# Fitting a helical minibinder to a Pirellulaceae response regulator

The site on this two-component response regulator from Pirellulaceae posed a mixed chemical problem. Aromatic and aliphatic side chains lay beside polar loops and basic residues, so a binder had to cover greasy surface without burying polar groups unpaired. All structures here were computed, and effects on binding were judged from those models, not measured.

Target sequence: MQSLHVLVIEDDVDFANTLEMTLRASHHHVTVTHNWLSVMAKLRTDDFDLIVADVETPTGNGLTALEFLNQDDAVAKIEKVFVTGRDDAETMRRCREMNAAYLHKTPRVFAELDEFVRSICNTPARVHA

Starting minibinder, 79 residues: MSPEELRRESLQLDFLAEGIRNEGEDLGGSPDWRQEFAEVDQFFEDFIAETPFPALRTEGERLLREIRALERAARARHR

The two are predicted to dock like this:
């Protein structure tokens, strides 16, 4: 049984709480943040296995933020999944270029996230699709 | 001291400065704002203490003053 350390960045408090509850029900350790300044602070002090991020934030674009942060090799190696209401080809392309998973915000997204995280726990190397 | 380290630290401060400009007044609205301000404050104190680059230390000190002003405003709103 593998437990991941997960960092969640989501400005919608209710959605973030649901993401947290979903991940904790599968026995993962979850840190929730609501802004990118807090993400920077957490990444400096703690180690994470997975970042769960929204593309759309009030202060900018989460893809742009993580593309920038990935210039640090320690951050680049962390697995990433974007959970977003965006479904345009540019967003999907940028996720793929970052080797990040993409999940569209639908009622099924919490089950899909749990399935994705389980696949990481069962696969020691990142699958390149 | 390397050029790549200077570039990385410069970009890090630019990202944080942009975040303060865009998110600054909203930071006090987070449910965990007290802890988040404390963690961001500690990040800047550590950066200031550790950076070998004087220009980045100066900019880090300026940003820390901005964070502390925002924290004071948040405390006033939640008194």
């Amino acid at each position: 049984m593998q437990s991941l350390h997960v960092l969640v960045i989501e400005d919608d408090v209710d959605f973030a709480n649901t993401l947290e509850m979903t991940l904790r029900a599968s026995h993962h350790h979850v840190t929730v943040t609501h802004n990118w300044l807090s993400v920077m602070a957490k990444l400096r002090t703690d180690d994470f296995d997975l970042i769960v991020a929204d593309v759309e934030t009030p202060t900018g674009n989460g893809l742009t933020a993580l593309e920038f942060l990935n210039q640090d090799d320690a951050v680049a190696k962390i697995e990433k999944v974007f959970v977003t209401g965006r479904d345009d080809a540019e967003t999907m392309r940028r996720c793929r270029e970052m080797n990040a998973a993409y999940l569209h915000k639908t009622p099924r997204v919490f089950a899909e996230l749990d399935e994705f995280v389980r696949s990481i726990c069962n696969t020691p190397a990142r699958v390149h699709a | 001291m390397s050029p790549e380290e200077l570039r990385r630290e410069s970009l890090q401060l630019d990202f944080l400065a942009e975040g303060i400009r865009n998110e600054g007044e909203d930071l006090g609205g987070s449910p965990d704002w007290r802890q988040e301000f404390a963690e961001v404050d500690q990040f800047f104190e550590d950066f200031i203490a550790e950076t070998p680059f004087p220009a980045l230390r100066t900019e880090g000190e300026r940003l820390l003053r901005e964070i502390r002003a925002l924290e004071r405003a948040a405390r006033a709103r939640h008194r």

Target residues are always labelled as such; all others belong to the binder.

## Variant 1: M1->S/F15->Y/N22->H

In helix 1, F15 lay against target W36, M40, A65 and F68, and N22 grazed target T59. The terminal M1 had no lasting contact. Together, the mutations were predicted to improve binding, and this became the working design.

Y15 kept most of the packing and hydrogen-bonded to the backbone of target W36, H22 settled against target T59, and S1 stayed free. The tyrosine hydroxyl plausibly helped by pairing with backbone beside a hydrophobic patch, though its effect was not isolated.

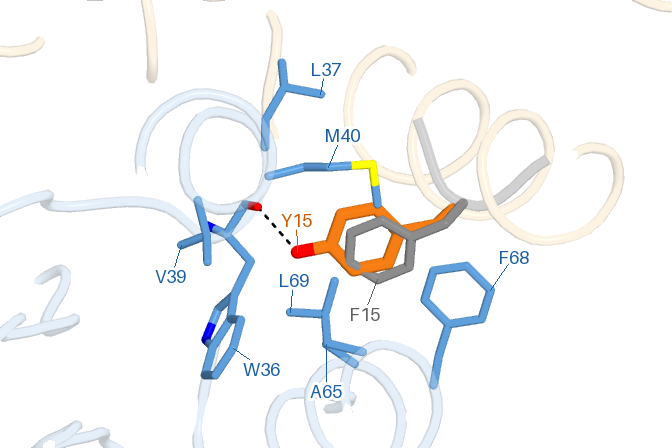
F15->Y among target W36, M40, A65 and F68, with the old side chain gray, the new one orange and target residues blue. In every panel, a dashed line is a polar contact in that particular model; a bond that most other predictions lack is treated as absent in the text.

## Variant 2: L11->K

L11, in helix 1, rested on target F68. Lysine was predicted to impair binding severely, and the binder could not be placed reliably. Putting a charged group where leucine had covered an aromatic ring probably carried a desolvation cost.

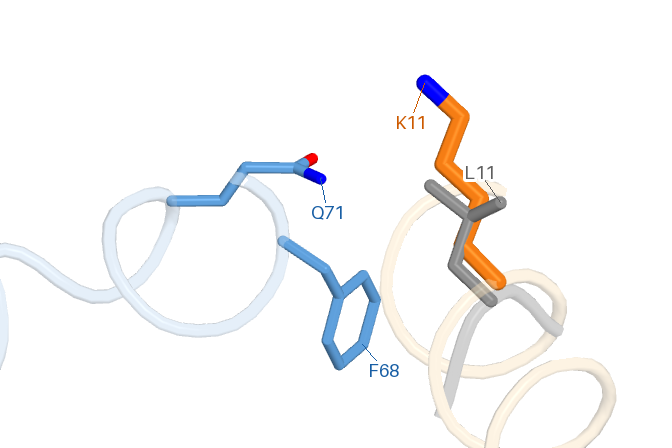
L11->K, overlaid on the earlier design's pose, near target F68 and Q71.

## Variant 3: L27->Q/E36->A/F43->I

L27 in helix 1 skimmed target N35 and L37. In helix 2, E36 hydrogen-bonded to target N35, and F43 covered target M40, A41 and R44. Predicted binding was greatly impaired, leaving no trustworthy complex to inspect. Alanine could not supply the side-chain hydrogen bond and isoleucine lacked the broad ring, but any of the mutations might have been responsible.

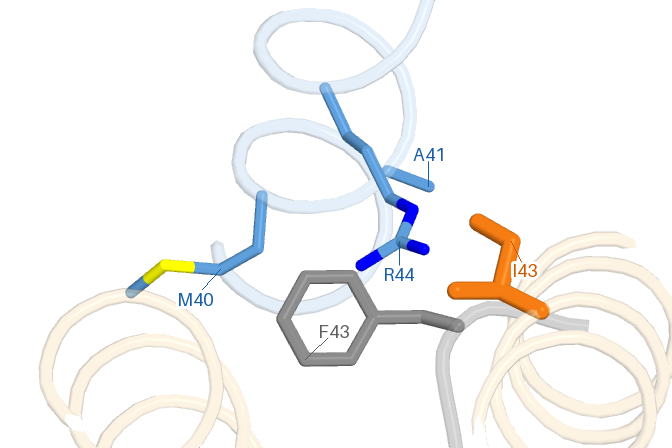
F43->I beside target M40, A41 and R44.

## Variant 4: L11->E/L16->F/F43->W

L11 contacted target F68, L16 in helix 1 brushed target L37 and M40, and F43 lay across target M40, A41 and R44. This combination was predicted to impair binding sharply, with no dependable pose. Charge at position 11 may have hurt, as with lysine, or the larger rings may have crowded the interface.

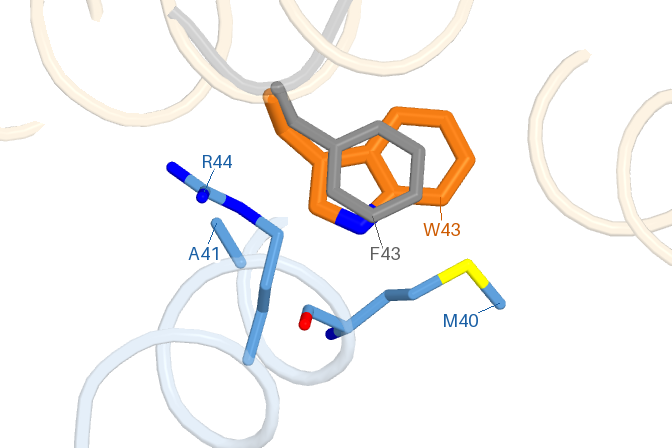
F43->W, superimposed on the earlier design's pose, with target M40, A41 and R44.

## Variant 5: E23->N

From helix 1, E23 leaned on target N35 and W36 and hydrogen-bonded to the backbone of target W36 and L37. This mutation alone heavily impaired modelled binding and left the binder's placement uncertain. A carboxylate is well suited to exposed backbone NH groups, and the shorter, neutral asparagine probably could not engage them as well.

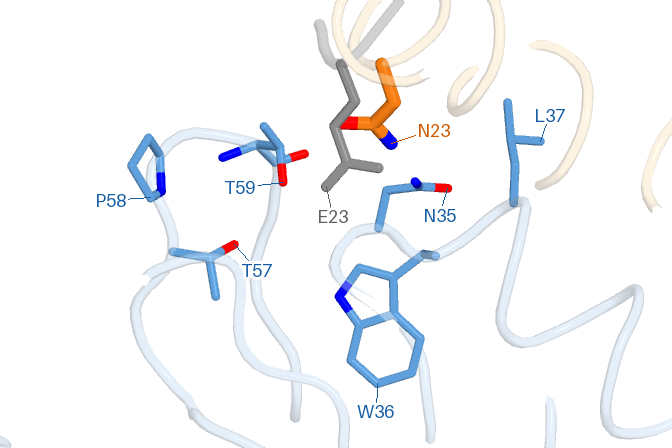
E23->N near target N35, W36, L37 and T59.

## Variant 6: R75->Y

R75 sat in helix 3 with no persistent target contact. Tyrosine was predicted to impair binding greatly, and no convincing complex emerged. The contacts did not explain this, although an effect on the binder's own fold was possible.

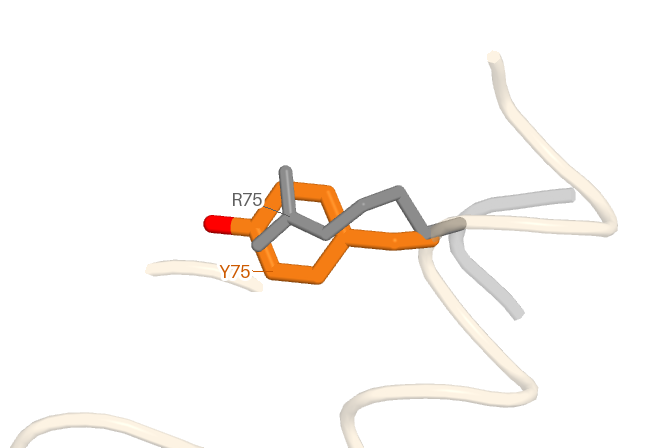
R75->Y, with no target residue close enough to draw.

## Variant 7: Q12->M/D26->Y/E36->I

In helix 1, Q12 touched target M40 and D26 had no regular target partner, while E36 hydrogen-bonded to target N35. The prediction was for badly impaired binding, without a reliable arrangement of the chains. Losing the polar group at position 36 was a candidate cause, shared with variant 3, but neither variant isolated it.

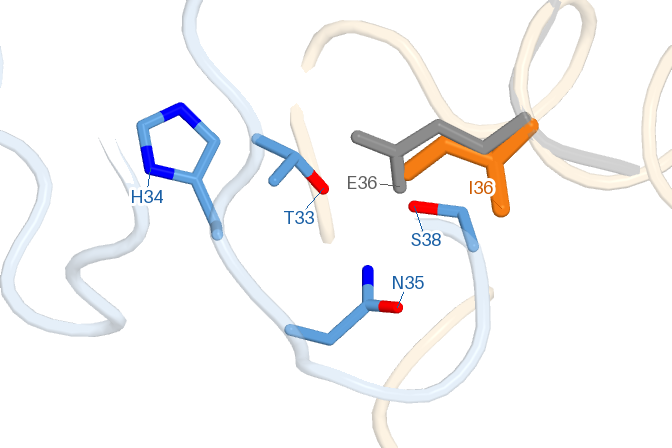
E36->I, placed on the earlier design's pose, near target T33, H34, N35 and S38.

## Variant 8: H22->Q/E23->A/F43->V

H22 met target T59, E23 held the backbone of target W36 and L37, and F43 covered target M40, A41 and R44. These replacements were predicted to impair binding strongly, and the pose was unresolved. Given variant 5, removing the E23 carboxylate may have been enough, though shrinking F43 could have contributed.

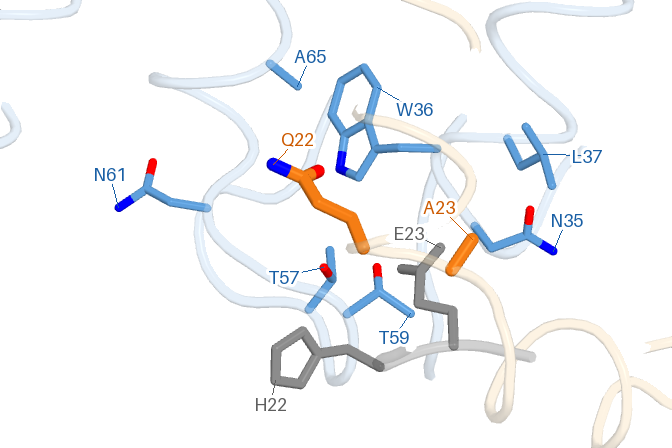
E23->A and H22->Q with target N35, W36, L37 and T59.

## Variant 9: E39->Y

E39, in helix 2, formed a salt bridge with target K42. With tyrosine there, computed binding was severely impaired and no credible pose remained. The likely cost was losing the negative charge that complemented the lysine.

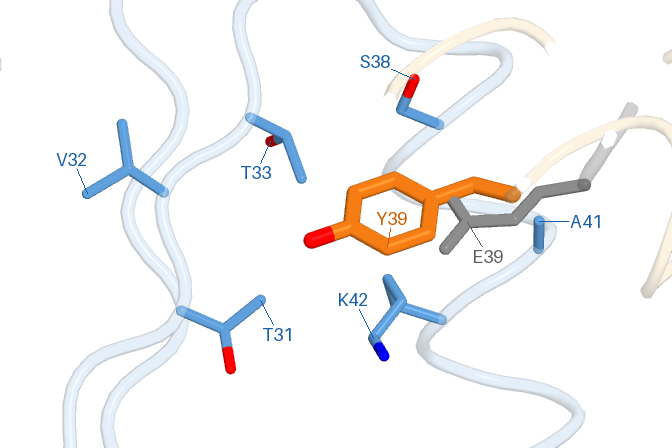
E39->Y near target T33, S38, A41 and K42.

## Variant 10: Y15->F/E23->N/L27->F

Y15 and E23 both hydrogen-bonded to the backbone of target W36, while L27 lightly touched target N35 and L37. The set was predicted to impair binding by a wide margin, with no secure placement. E23->N had already done that alone, so this said little about the value of the tyrosine hydroxyl.

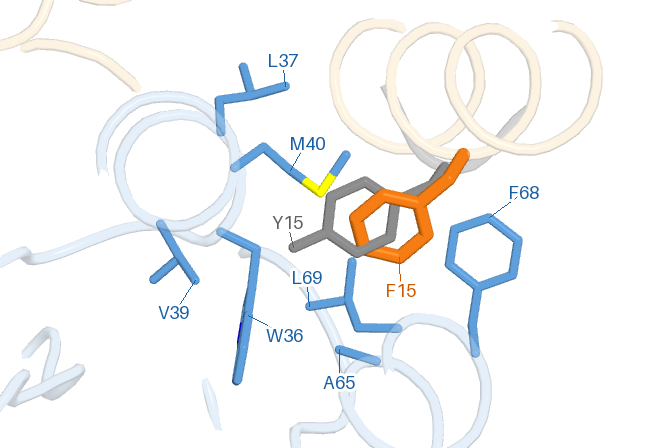
Y15->F among target W36, M40, A65 and F68.

## Variant 11: L27->K

L27 made only glancing contact with target N35 and L37. Lysine was predicted to impair binding greatly and yielded no interpretable complex. Such light contacts did not account for so large an effect, though charge near target L37 may have been unfavorable.

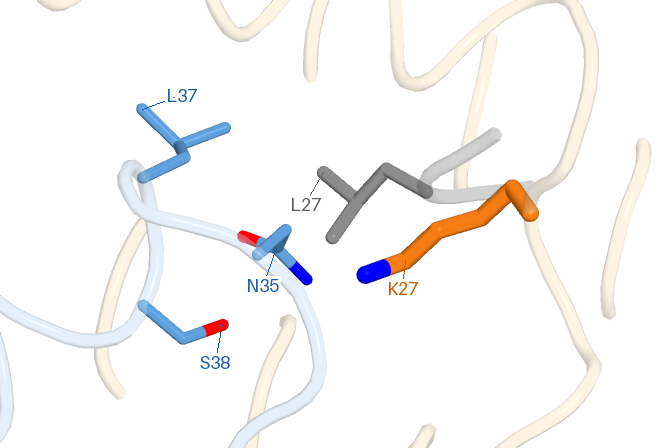
L27->K beside target N35, L37 and S38.

## Variant 12: E39->L

This mutation replaced the glutamate paired with target K42. Modelled binding was sharply impaired, and the binder had no well-defined position. Since both an aromatic residue and a helix-friendly aliphatic one fared poorly, the missing charge was the simplest explanation.

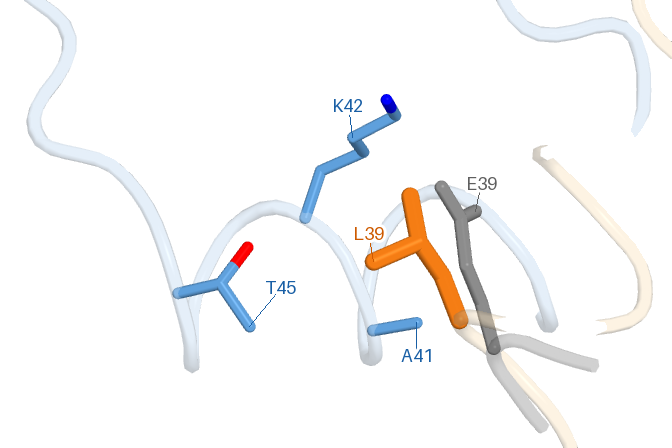
E39->L beside target A41, K42 and T45.

## Variant 13: L11->F/H22->L/S30->Y

L11 rested on target F68 and H22 on target T59, while S30, in the loop after helix 1, just reached target H34. The combination was predicted to improve binding greatly and became the working design.

F11 lay against target Q71, L22 against target T59, and Y30 against target H34, which P31 no longer touched. Elsewhere, L27 met target N35, and E36 gained a hydrogen bond to target S38 and a salt bridge to target K42. The new rings may have covered the site's edges more fully, but no single mutation could be credited.

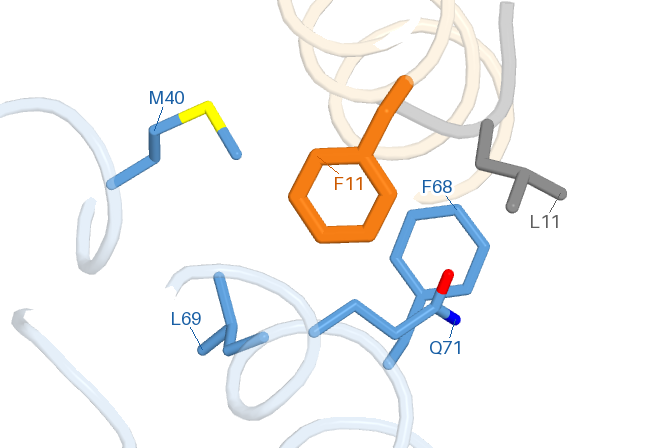
L11->F near target M40, F68, L69 and Q71.

## Variant 14: Y15->S/L16->M/L22->Y

Y15 now nestled among target W36, M40, A65, F68 and L69, keeping its backbone hydrogen bond. L16 touched target M40, and L22 touched target T59. The mutations were predicted to impair binding severely.

S15 retained only target M40, whereas M16 contacted target L37 and M40, and Y22 stayed on target T59. E23 lost its bond to the backbone of target L37, and E36 lost its links to target T33 and K42. Vacating the space filled by the Y15 ring was the likeliest cause, although it was not tested alone.

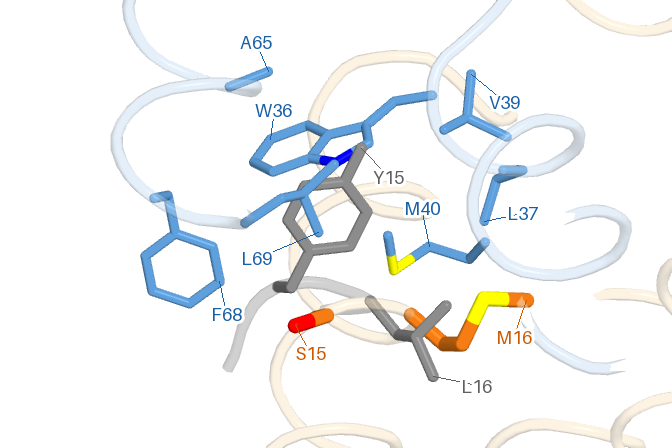
Y15->S and L16->M with target W36, L37, M40, A65 and F68.

## Variant 15: L22->H

L22 sat against target T59. Restoring histidine was predicted to improve binding, and the mutation was carried into the working design.

H22 only grazed target T59, Y30 gained contact with target D11, and L16 left target M40. Histidine may have suited this polar edge better, or allowed a small shift of the binder. The result also suggested that variant 13 had gained despite its leucine.

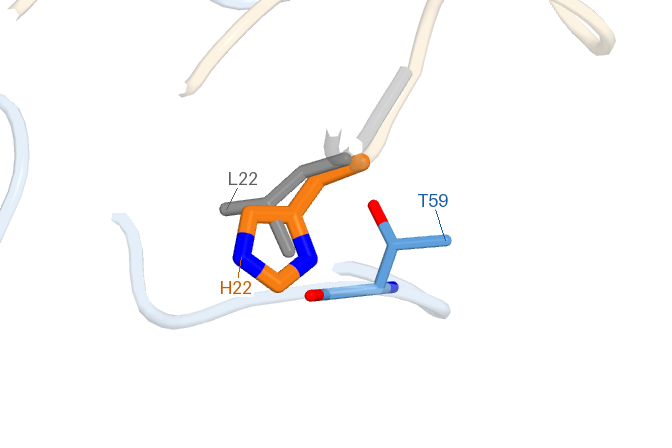
L22->H beside target T59.

## Variant 16: F11->K/D41->I/A76->E

F11 contacted target F68 and Q71, while D41 in helix 2 and A76 in helix 3 had no sustained target contact. Predicted binding was heavily impaired, with no reliable pose. Lysine at position 11 was the leading suspect given variant 2, though the other mutations could not be excluded.

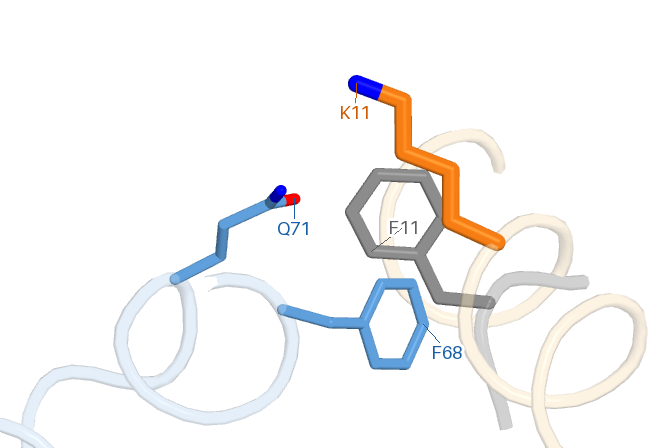
F11->K beside target F68 and Q71.

## The resulting design and what the target wants

Variant 15 was the best overall. It carried M1->S/L11->F/F15->Y/N22->H/S30->Y and was predicted to bind far better than the start.

Final sequence: SSPEELRRESFQLDYLAEGIRHEGEDLGGYPDWRQEFAEVDQFFEDFIAETPFPALRTEGERLLREIRALERAARARHR

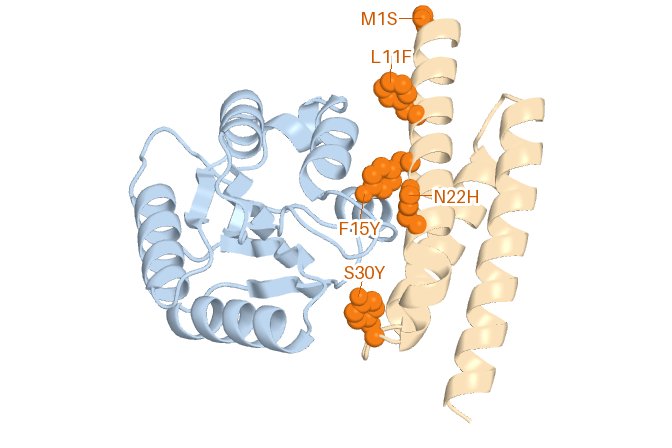
The final complex, with the target pale blue, the binder pale orange and side chains that differ from the start as orange spheres.

The predictions favored a hydrophobic center with well-placed acids beside it. Tyrosine at position 15 both covered the patch around target M40 and F68 and bonded to the backbone of target W36. Position 11 suited leucine or phenylalanine near target F68. F43 covered target M40, A41 and R44, and Y30 reached target D11, V13 and H34, though neither position was tested alone.

Single mutations supported glutamate at position 23 for the backbone of target W36 and L37, glutamate at 39 for target K42, and histidine over leucine at 22. E36, which bonded to target T33, N35, S38 and K42, also looked worth keeping on less direct evidence.

The models argued against charge at position 11, lysine at 27, replacing those glutamates and, more tentatively, shrinking the rings at 15 or 43. R75->Y suggested that even positions away from the interface needed checking.